Nanobody variants against ribosome-binding factor A

The target is ribosome-binding factor A from Blattabacterium: MDSIKNKKISSIFYTEIAEILHQEFNNENREGFLITLTKVCINPDMTFIKGYISIYPFIKENIFKKIRSKSGFYRKLLSKKLRYRVKKIPKLDFRLENSFSRKHLIE

The starting nanobody, numbered sequentially along its chain, is: QLQLVESGGGLVQAGGSLRLSCTASGSGYMMGWFRQGPGKEREFVAVIIVDNGSTYYVDSVKGRFTISRDNAKNTLYLQMNSLKSEDTAVYYCAADLRYNIYNMDYWGKGTRVTVSS

Predicted starting complex, target first:
């Protein structure tokens, strides 16, 4: 499998998922919470994407639960954005990147 | 590639003020300031989200530092008031296209700020 093609596909999904989250959580940004997609991991057969989420300044459980509950809706948005660029939209879910909340902002 | 050039650093006495500027050749989606003090790791100072104006600050500078942006000139500012010796650092302008404060895409070369007691 061509690793350059896989990196390009991962970058496409990373960029589009990050933009969807930015648009969907504009109100939380105004309340002082910055939602960050730190990375995505796509399995080799492209059936599944895991997006990793950090929330500045601290983890807020209800924001993370909202992201996960809307993952199907975000997948539909991805499908509309990418319908002519990729053949398949993997199933989407999210995990917390909790190591970045306080300790890693400095890095 | 986005080019970022900082200016406005210098020597200032504690309690004083400085205004840093960062001229950008284009716009990121998020722009901000980071700093690295002597013997310390680089740390987040402030960011502004370009499309909605939202700002975020590290706790140690809240109430003293103000980030702002002139959209027409693609220029980012950091107004630093009530400066303390612990604010001594090289200050870096940064920009990102994916809203990720943990890994900014573009960085300036930095401008040195020294706060004397």
């Amino acid at each position: 499998m061509d690793s350059i093609k896989n990196k390009k596909i991962s970058s496409i999904f990373y960029t589009e998922i990050a933009e969807i989250l930015h648009q969907e959580f504009n109100n939380e940004n105004r309340e002082g919470f910055l939602i960050t997609l730190t990375k995505v991991c796509i399995n080799p057969d492209m059936t599944f994407i895991k997006g990793y989420i950090s929330i500045y300044p601290f983890i807020k459980e209800n924001i993370f639960k909202k992201i996960r509950s809307k993952s199907g809706f975000y997948r539909k948005l991805l499908s509309k954005k990418l319908r002519y660029r990729v053949k398949k939209i993997p199933k989407l879910d999210f995990r917390l990147e909790n190591s970045f909340s306080r300790k890693h902002l400095i890095e | 590639q986005l080019q970022l050039v900082e200016s406005g650093g210098g020597l200032v006495q504690a309690g004083g003020s400085l205004r840093l500027s960062c001229t950008a050749s284009g716009s990121g989606y998020m722009m901000g300031w980071f700093r690295q003090g002597p013997g310390k790791e680089r740390e987040f100072v402030a960011v502004i989200i370009v499309d909605n104006g939202s700002t975020y600050y590290v706790d140690s500078v809240k109430g003293r530092f103000t980030i702002s942006r002139d959209n027409a000139k693609n220029t980012l500012y950091l107004q630093m008031n009530s400066l303390k010796s612990e604010d001594t650092a090289v200050y870096y302008c940064a920009a990102d296209l994916r809203y990720n404060i943990y890994n900014m895409d573009y960085w300036g070369k930095g401008t040195r700020v020294t706060v004397s007691s």

All structures and effects on binding described here are computed estimates that have not been tested experimentally.

The first design carries the binder mutations N52D and I101Q, a pair predicted to be severely damaging relative to the start, which serves as the reference. There, N52 hydrogen-bonds to target N26, and I101 rests against target L34 and Y56. The variant has no reliable placement, so its contacts are unknown, but a polar glutamine probably suits that hydrophobic patch poorly.

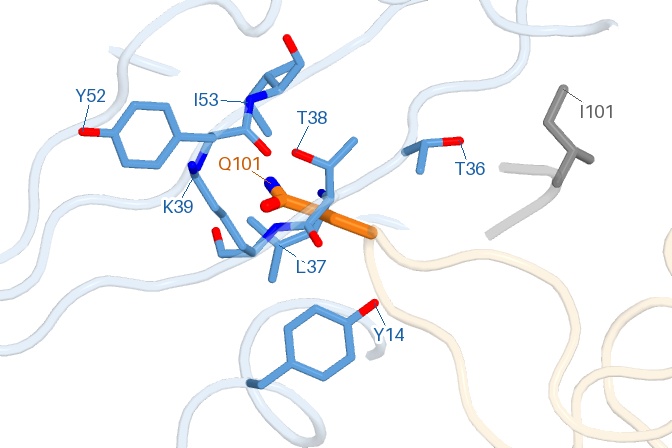
I101Q overlaid on the reference pose near target Y14, T36 and T38, with the old side chain gray, the new one orange and target residues blue. Dashes in these pictures mark polar contacts in a single prediction; the text follows the consensus of the predictions, so the two can differ.

Combining Y29F, N52M and Y56P is also predicted to be highly damaging. Binder Y56 normally lies across target N29, G32, F33, L34 and Y56 and hydrogen-bonds to the N29 backbone. Proline offers neither the aromatic surface nor the hydroxyl, although the loss of the N52 amide may contribute too.

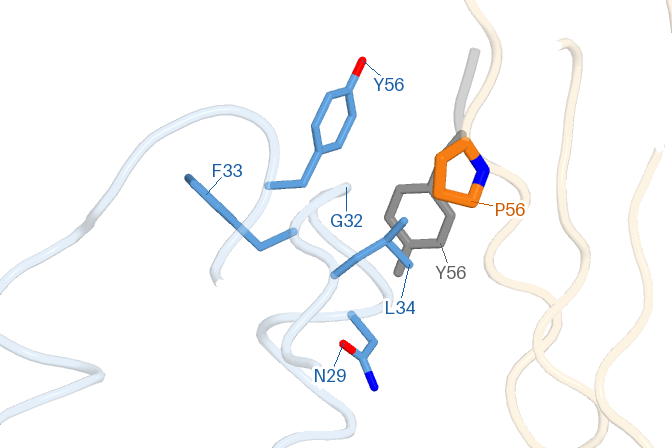
Y56P beside target N29, G32, F33, L34 and Y56.

With Y29H and D51Y, the predicted effect is damaging. Binder Y29 only grazes target E19, whereas D51 sits against target H22 and hydrogen-bonds to it. A bulky tyrosine may not reproduce that short polar contact, but the two mutations cannot be separated.

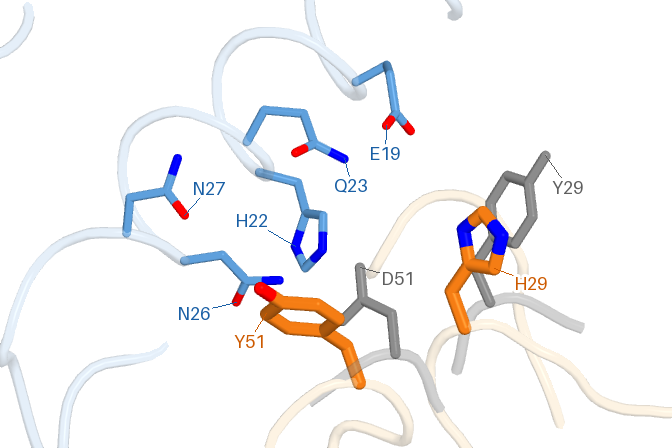
D51Y and Y29H near target E19, H22 and N26.

The design with Y99Q and N100H is predicted to be strongly damaging to binding. In the reference, Y99 packs against and hydrogen-bonds to target H22 while its backbone bonds to target T36. N100 bonds to target Y14 and also touches T36. Both replacements can form hydrogen bonds, so shape and reach presumably matter.

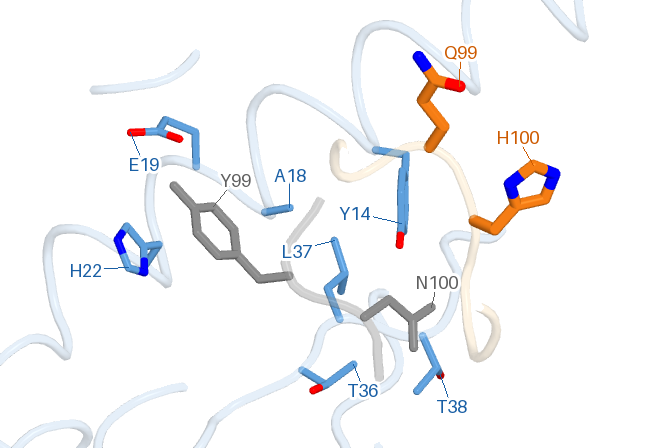
Y99Q and N100H on the reference pose, with target Y14, H22 and T36.

S54N, R98E and N100K together are predicted to do severe damage. Binder S54 hardly meets the target, while R98 leans on target Y14 and hydrogen-bonds to T15. Reversing that charge could be costly, as could putting a long lysine where the compact N100 fits.

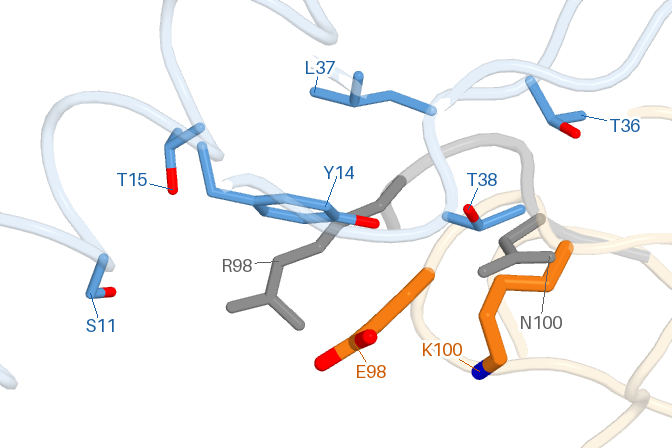
N100K and R98E near target Y14, T15 and T36.

Y102D alone is predicted to be damaging. The tyrosine ring contacts target T36, T38, S54, F100 and H104, and the residue hydrogen-bonds to that serine. Aspartate probably covers too little of this surface and brings a charge that is expensive to bury.

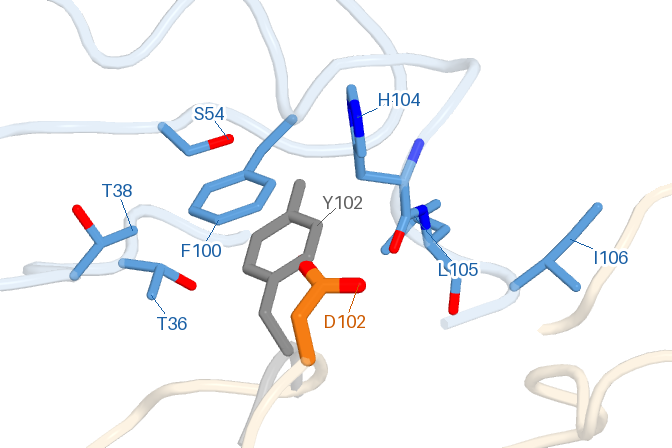
Y102D on the reference pose, among target T36, T38, S54, F100 and H104.

For D51S, Y56M and I101K, the prediction is heavy damage. These mutations alter the partner of target H22, remove the ring spanning target N29 to L34, and put a charge where isoleucine met target L34 and Y56. Any of them could explain why no dependable pose emerges.

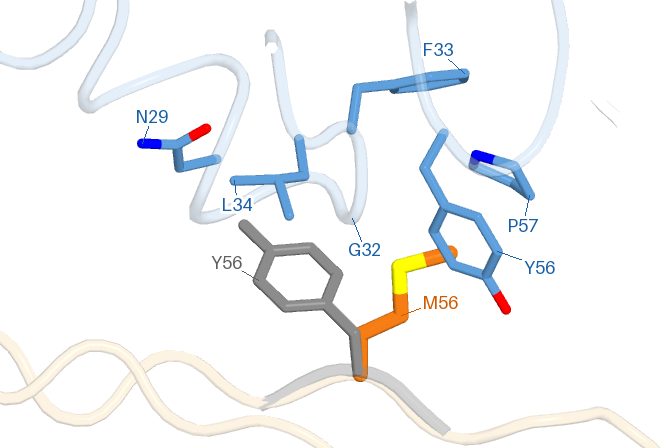
Y56M on the reference pose, beside target N29, F33, L34 and Y56.

The combination of S54V, Y99K and Y102W is predicted to be very damaging. Lysine gives up the ring that meets target H22, while tryptophan is larger than tyrosine and lacks its hydroxyl near target S54. The share of each mutation is unresolved.

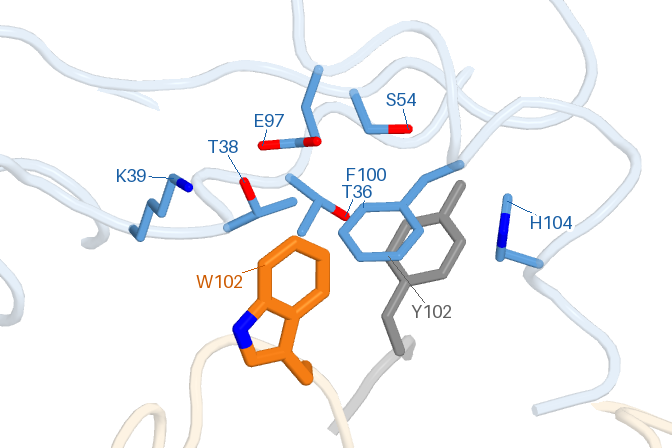
Y102W on the reference pose, near target T36, T38, S54 and F100.

On its own, N100G is predicted to be severely damaging. Glycine has no side chain to bond with target Y14 or pack against T36, and it may also loosen the binder loop. This points to N100 as an anchor of the interface.

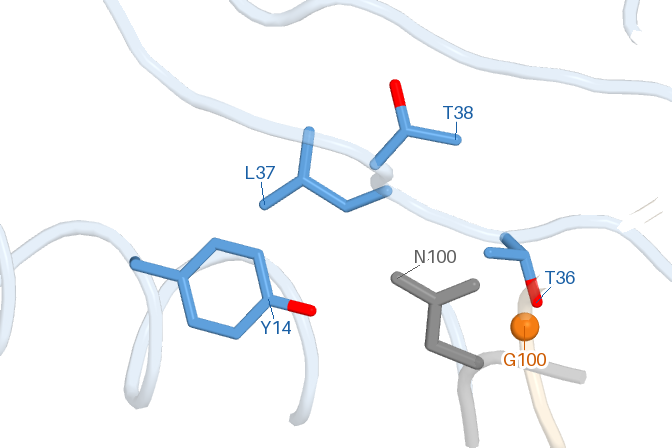
N100G opposite target Y14, T36, L37 and T38.

Pairing R98N with Y102F is predicted to be advantageous, and this design becomes the reference. N98 still rests on target Y14 but lacks the bond to T15. F102 keeps its packing against target T36, T38, S54 and F100, losing the serine hydrogen bond and the H104 contact. Elsewhere, binder Y56 gains a bond to the target F33 backbone, I101 shifts from target Y56 to F100, and Y99 loses its backbone bond to target T36. These exchanges do not clearly explain the gain.

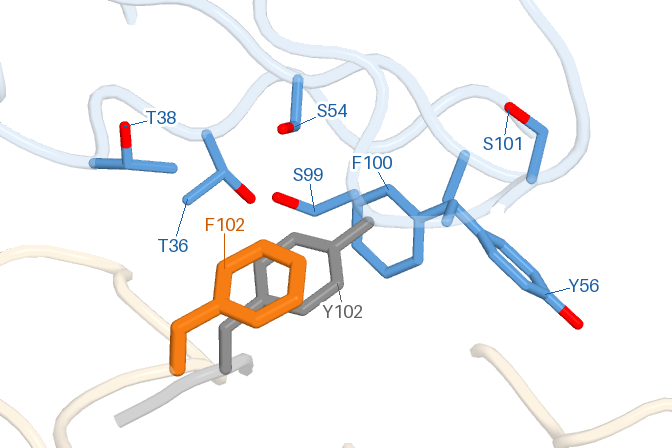
Y102F among target T36, T38, S54 and F100.

Against this reference, N100H is predicted to be highly damaging. Here the asparagine hydrogen-bonds to both target Y14 and the T38 backbone while touching T36. Since glycine also fares badly, the site seems to need the particular size and bonding geometry of this amide.

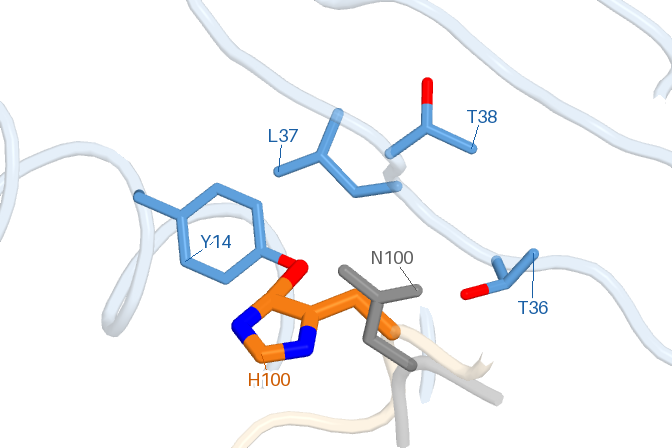
N100H opposite target Y14, T36, L37 and T38.

Y99N, N100Y and F102Y make a strongly damaging set in the prediction. Tyrosine at 102 was accommodated in the start, so suspicion falls mainly on removing the ring beside target H22 and crowding the N100 site near target Y14.

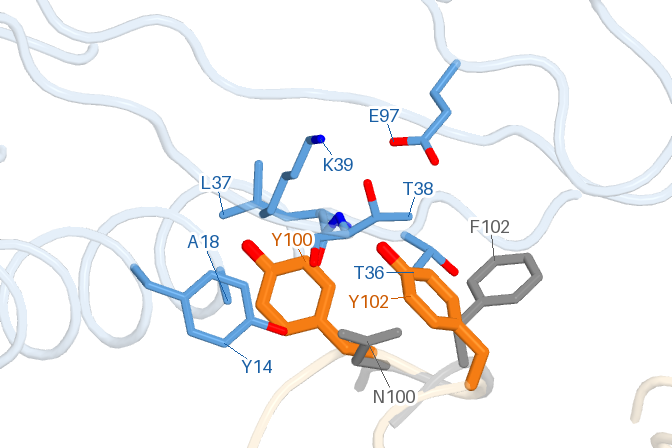
F102Y and N100Y on the reference pose, with target Y14, T36 and T38.

The single mutation V47I is predicted to be severely damaging. Binder V47 only brushes target L34, so the contacts do not account for so large an effect. The extra carbon might disturb the packing of neighboring binder side chains.

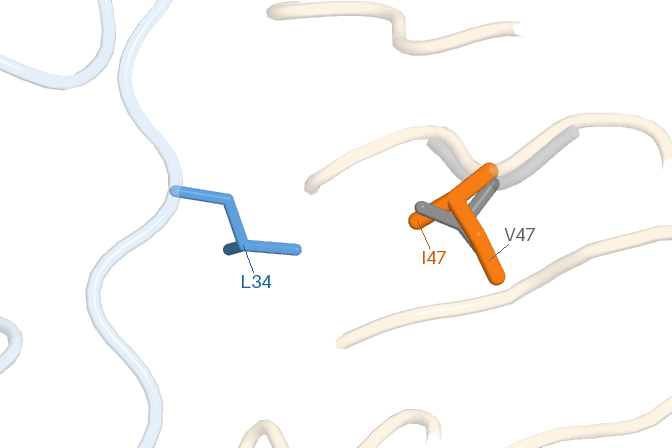
V47I beside target L34.

Introducing Y99S, N100I and I101L is predicted to be very damaging as well. Serine probably cannot reach target H22, and the isoleucine side chain cannot hydrogen-bond to target Y14 or T38. Leucine keeps position 101 hydrophobic where it faced target L34 and F100, and its own effect is obscured.

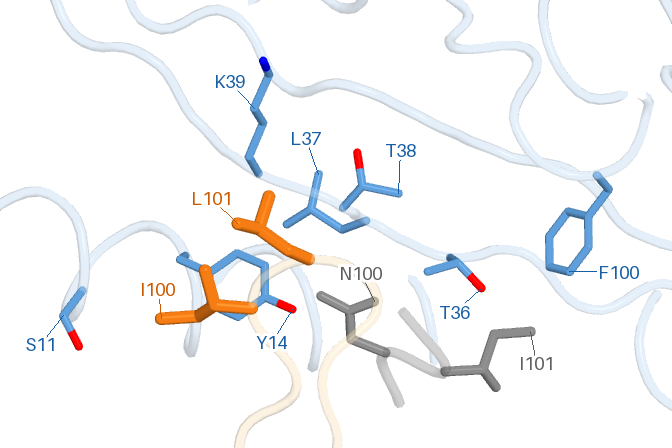
I101L and N100I on the reference pose, near target Y14, T36, T38 and F100.

Y29K is predicted to be advantageous and is carried into the reference. The tyrosine had no consistent target contact, whereas lysine forms a salt bridge with target E19, against which binder Y99 now also packs. The charge pair appears to outweigh the loss of three binder contacts: N52 with target N26, Y56 with the target F33 backbone, and I101 with target F100.

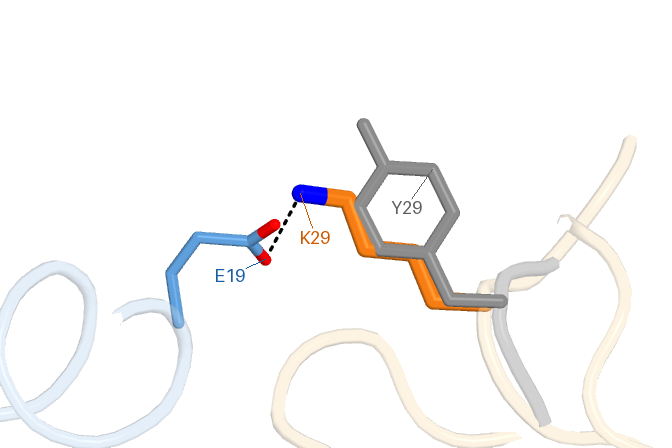
Y29K beside target E19.

Adding S54N, I101L and F102Y is predicted to be advantageous too, and all three are kept. Where serine skimmed the surface, binder N54 bonds to the target N26 backbone and packs against N29. L101 holds on to target L34 and Y56 but leaves L105. Y102 gives up contact with target Y56 and restores the bond to target S54, while Y99 regains its backbone bond to target T36. The added hydrogen bonds plausibly help, though no single mutation can be credited. Each appeared earlier in a damaging combination that also replaced N100, which shows how a poor design can conceal usable mutations.

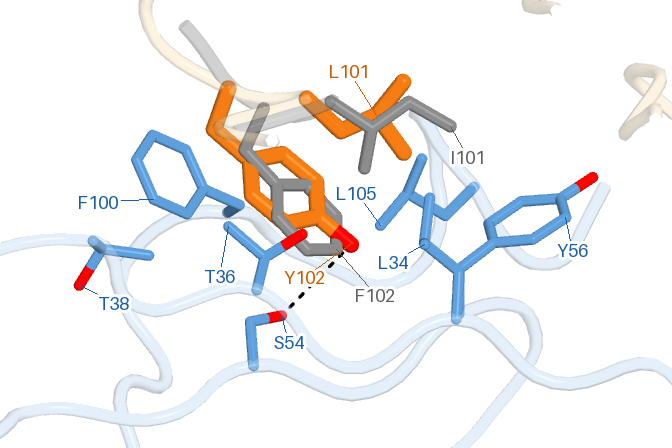
F102Y and I101L among target L34, T36, S54, Y56 and F100.

This design is the best overall and is predicted to be far better than the start, from which it differs by Y29K, S54N, R98N and I101L: QLQLVESGGGLVQAGGSLRLSCTASGSGKMMGWFRQGPGKEREFVAVIIVDNGNTYYVDSVKGRFTISRDNAKNTLYLQMNSLKSEDTAVYYCAADLNYNLYNMDYWGKGTRVTVSS

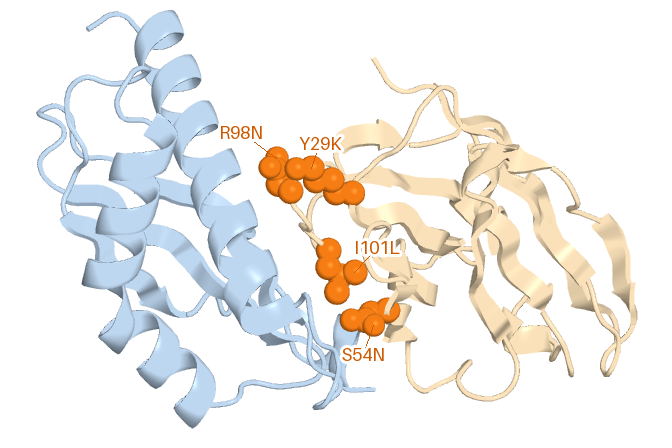
The whole final complex, with the target pale blue, the binder pale orange and side chains that differ from the start as orange spheres.

The predictions favor a binder built around residues 99 to 102. The clearest preference is for asparagine at 100, against target Y14 and T36. Position 102 suits tyrosine or phenylalanine over target T36, S54 and F100. On the weaker evidence of combined mutations, the predictions also favor tyrosine at 99 and aspartate at 51 for target H22, leucine or isoleucine at 101 for target L34 and Y56, and tyrosine at binder 56 across target N29 to L34.

Around this core, the favored residues are lysine at 29 to pair with target E19 and, less certainly, asparagines at 54 and 98 facing target N26 and Y14, respectively. The predictions argue against replacing binder N100, putting aspartate at 102, enlarging V47 to isoleucine, or using combinations that strip the rings from 56 or 99 or make 101 polar.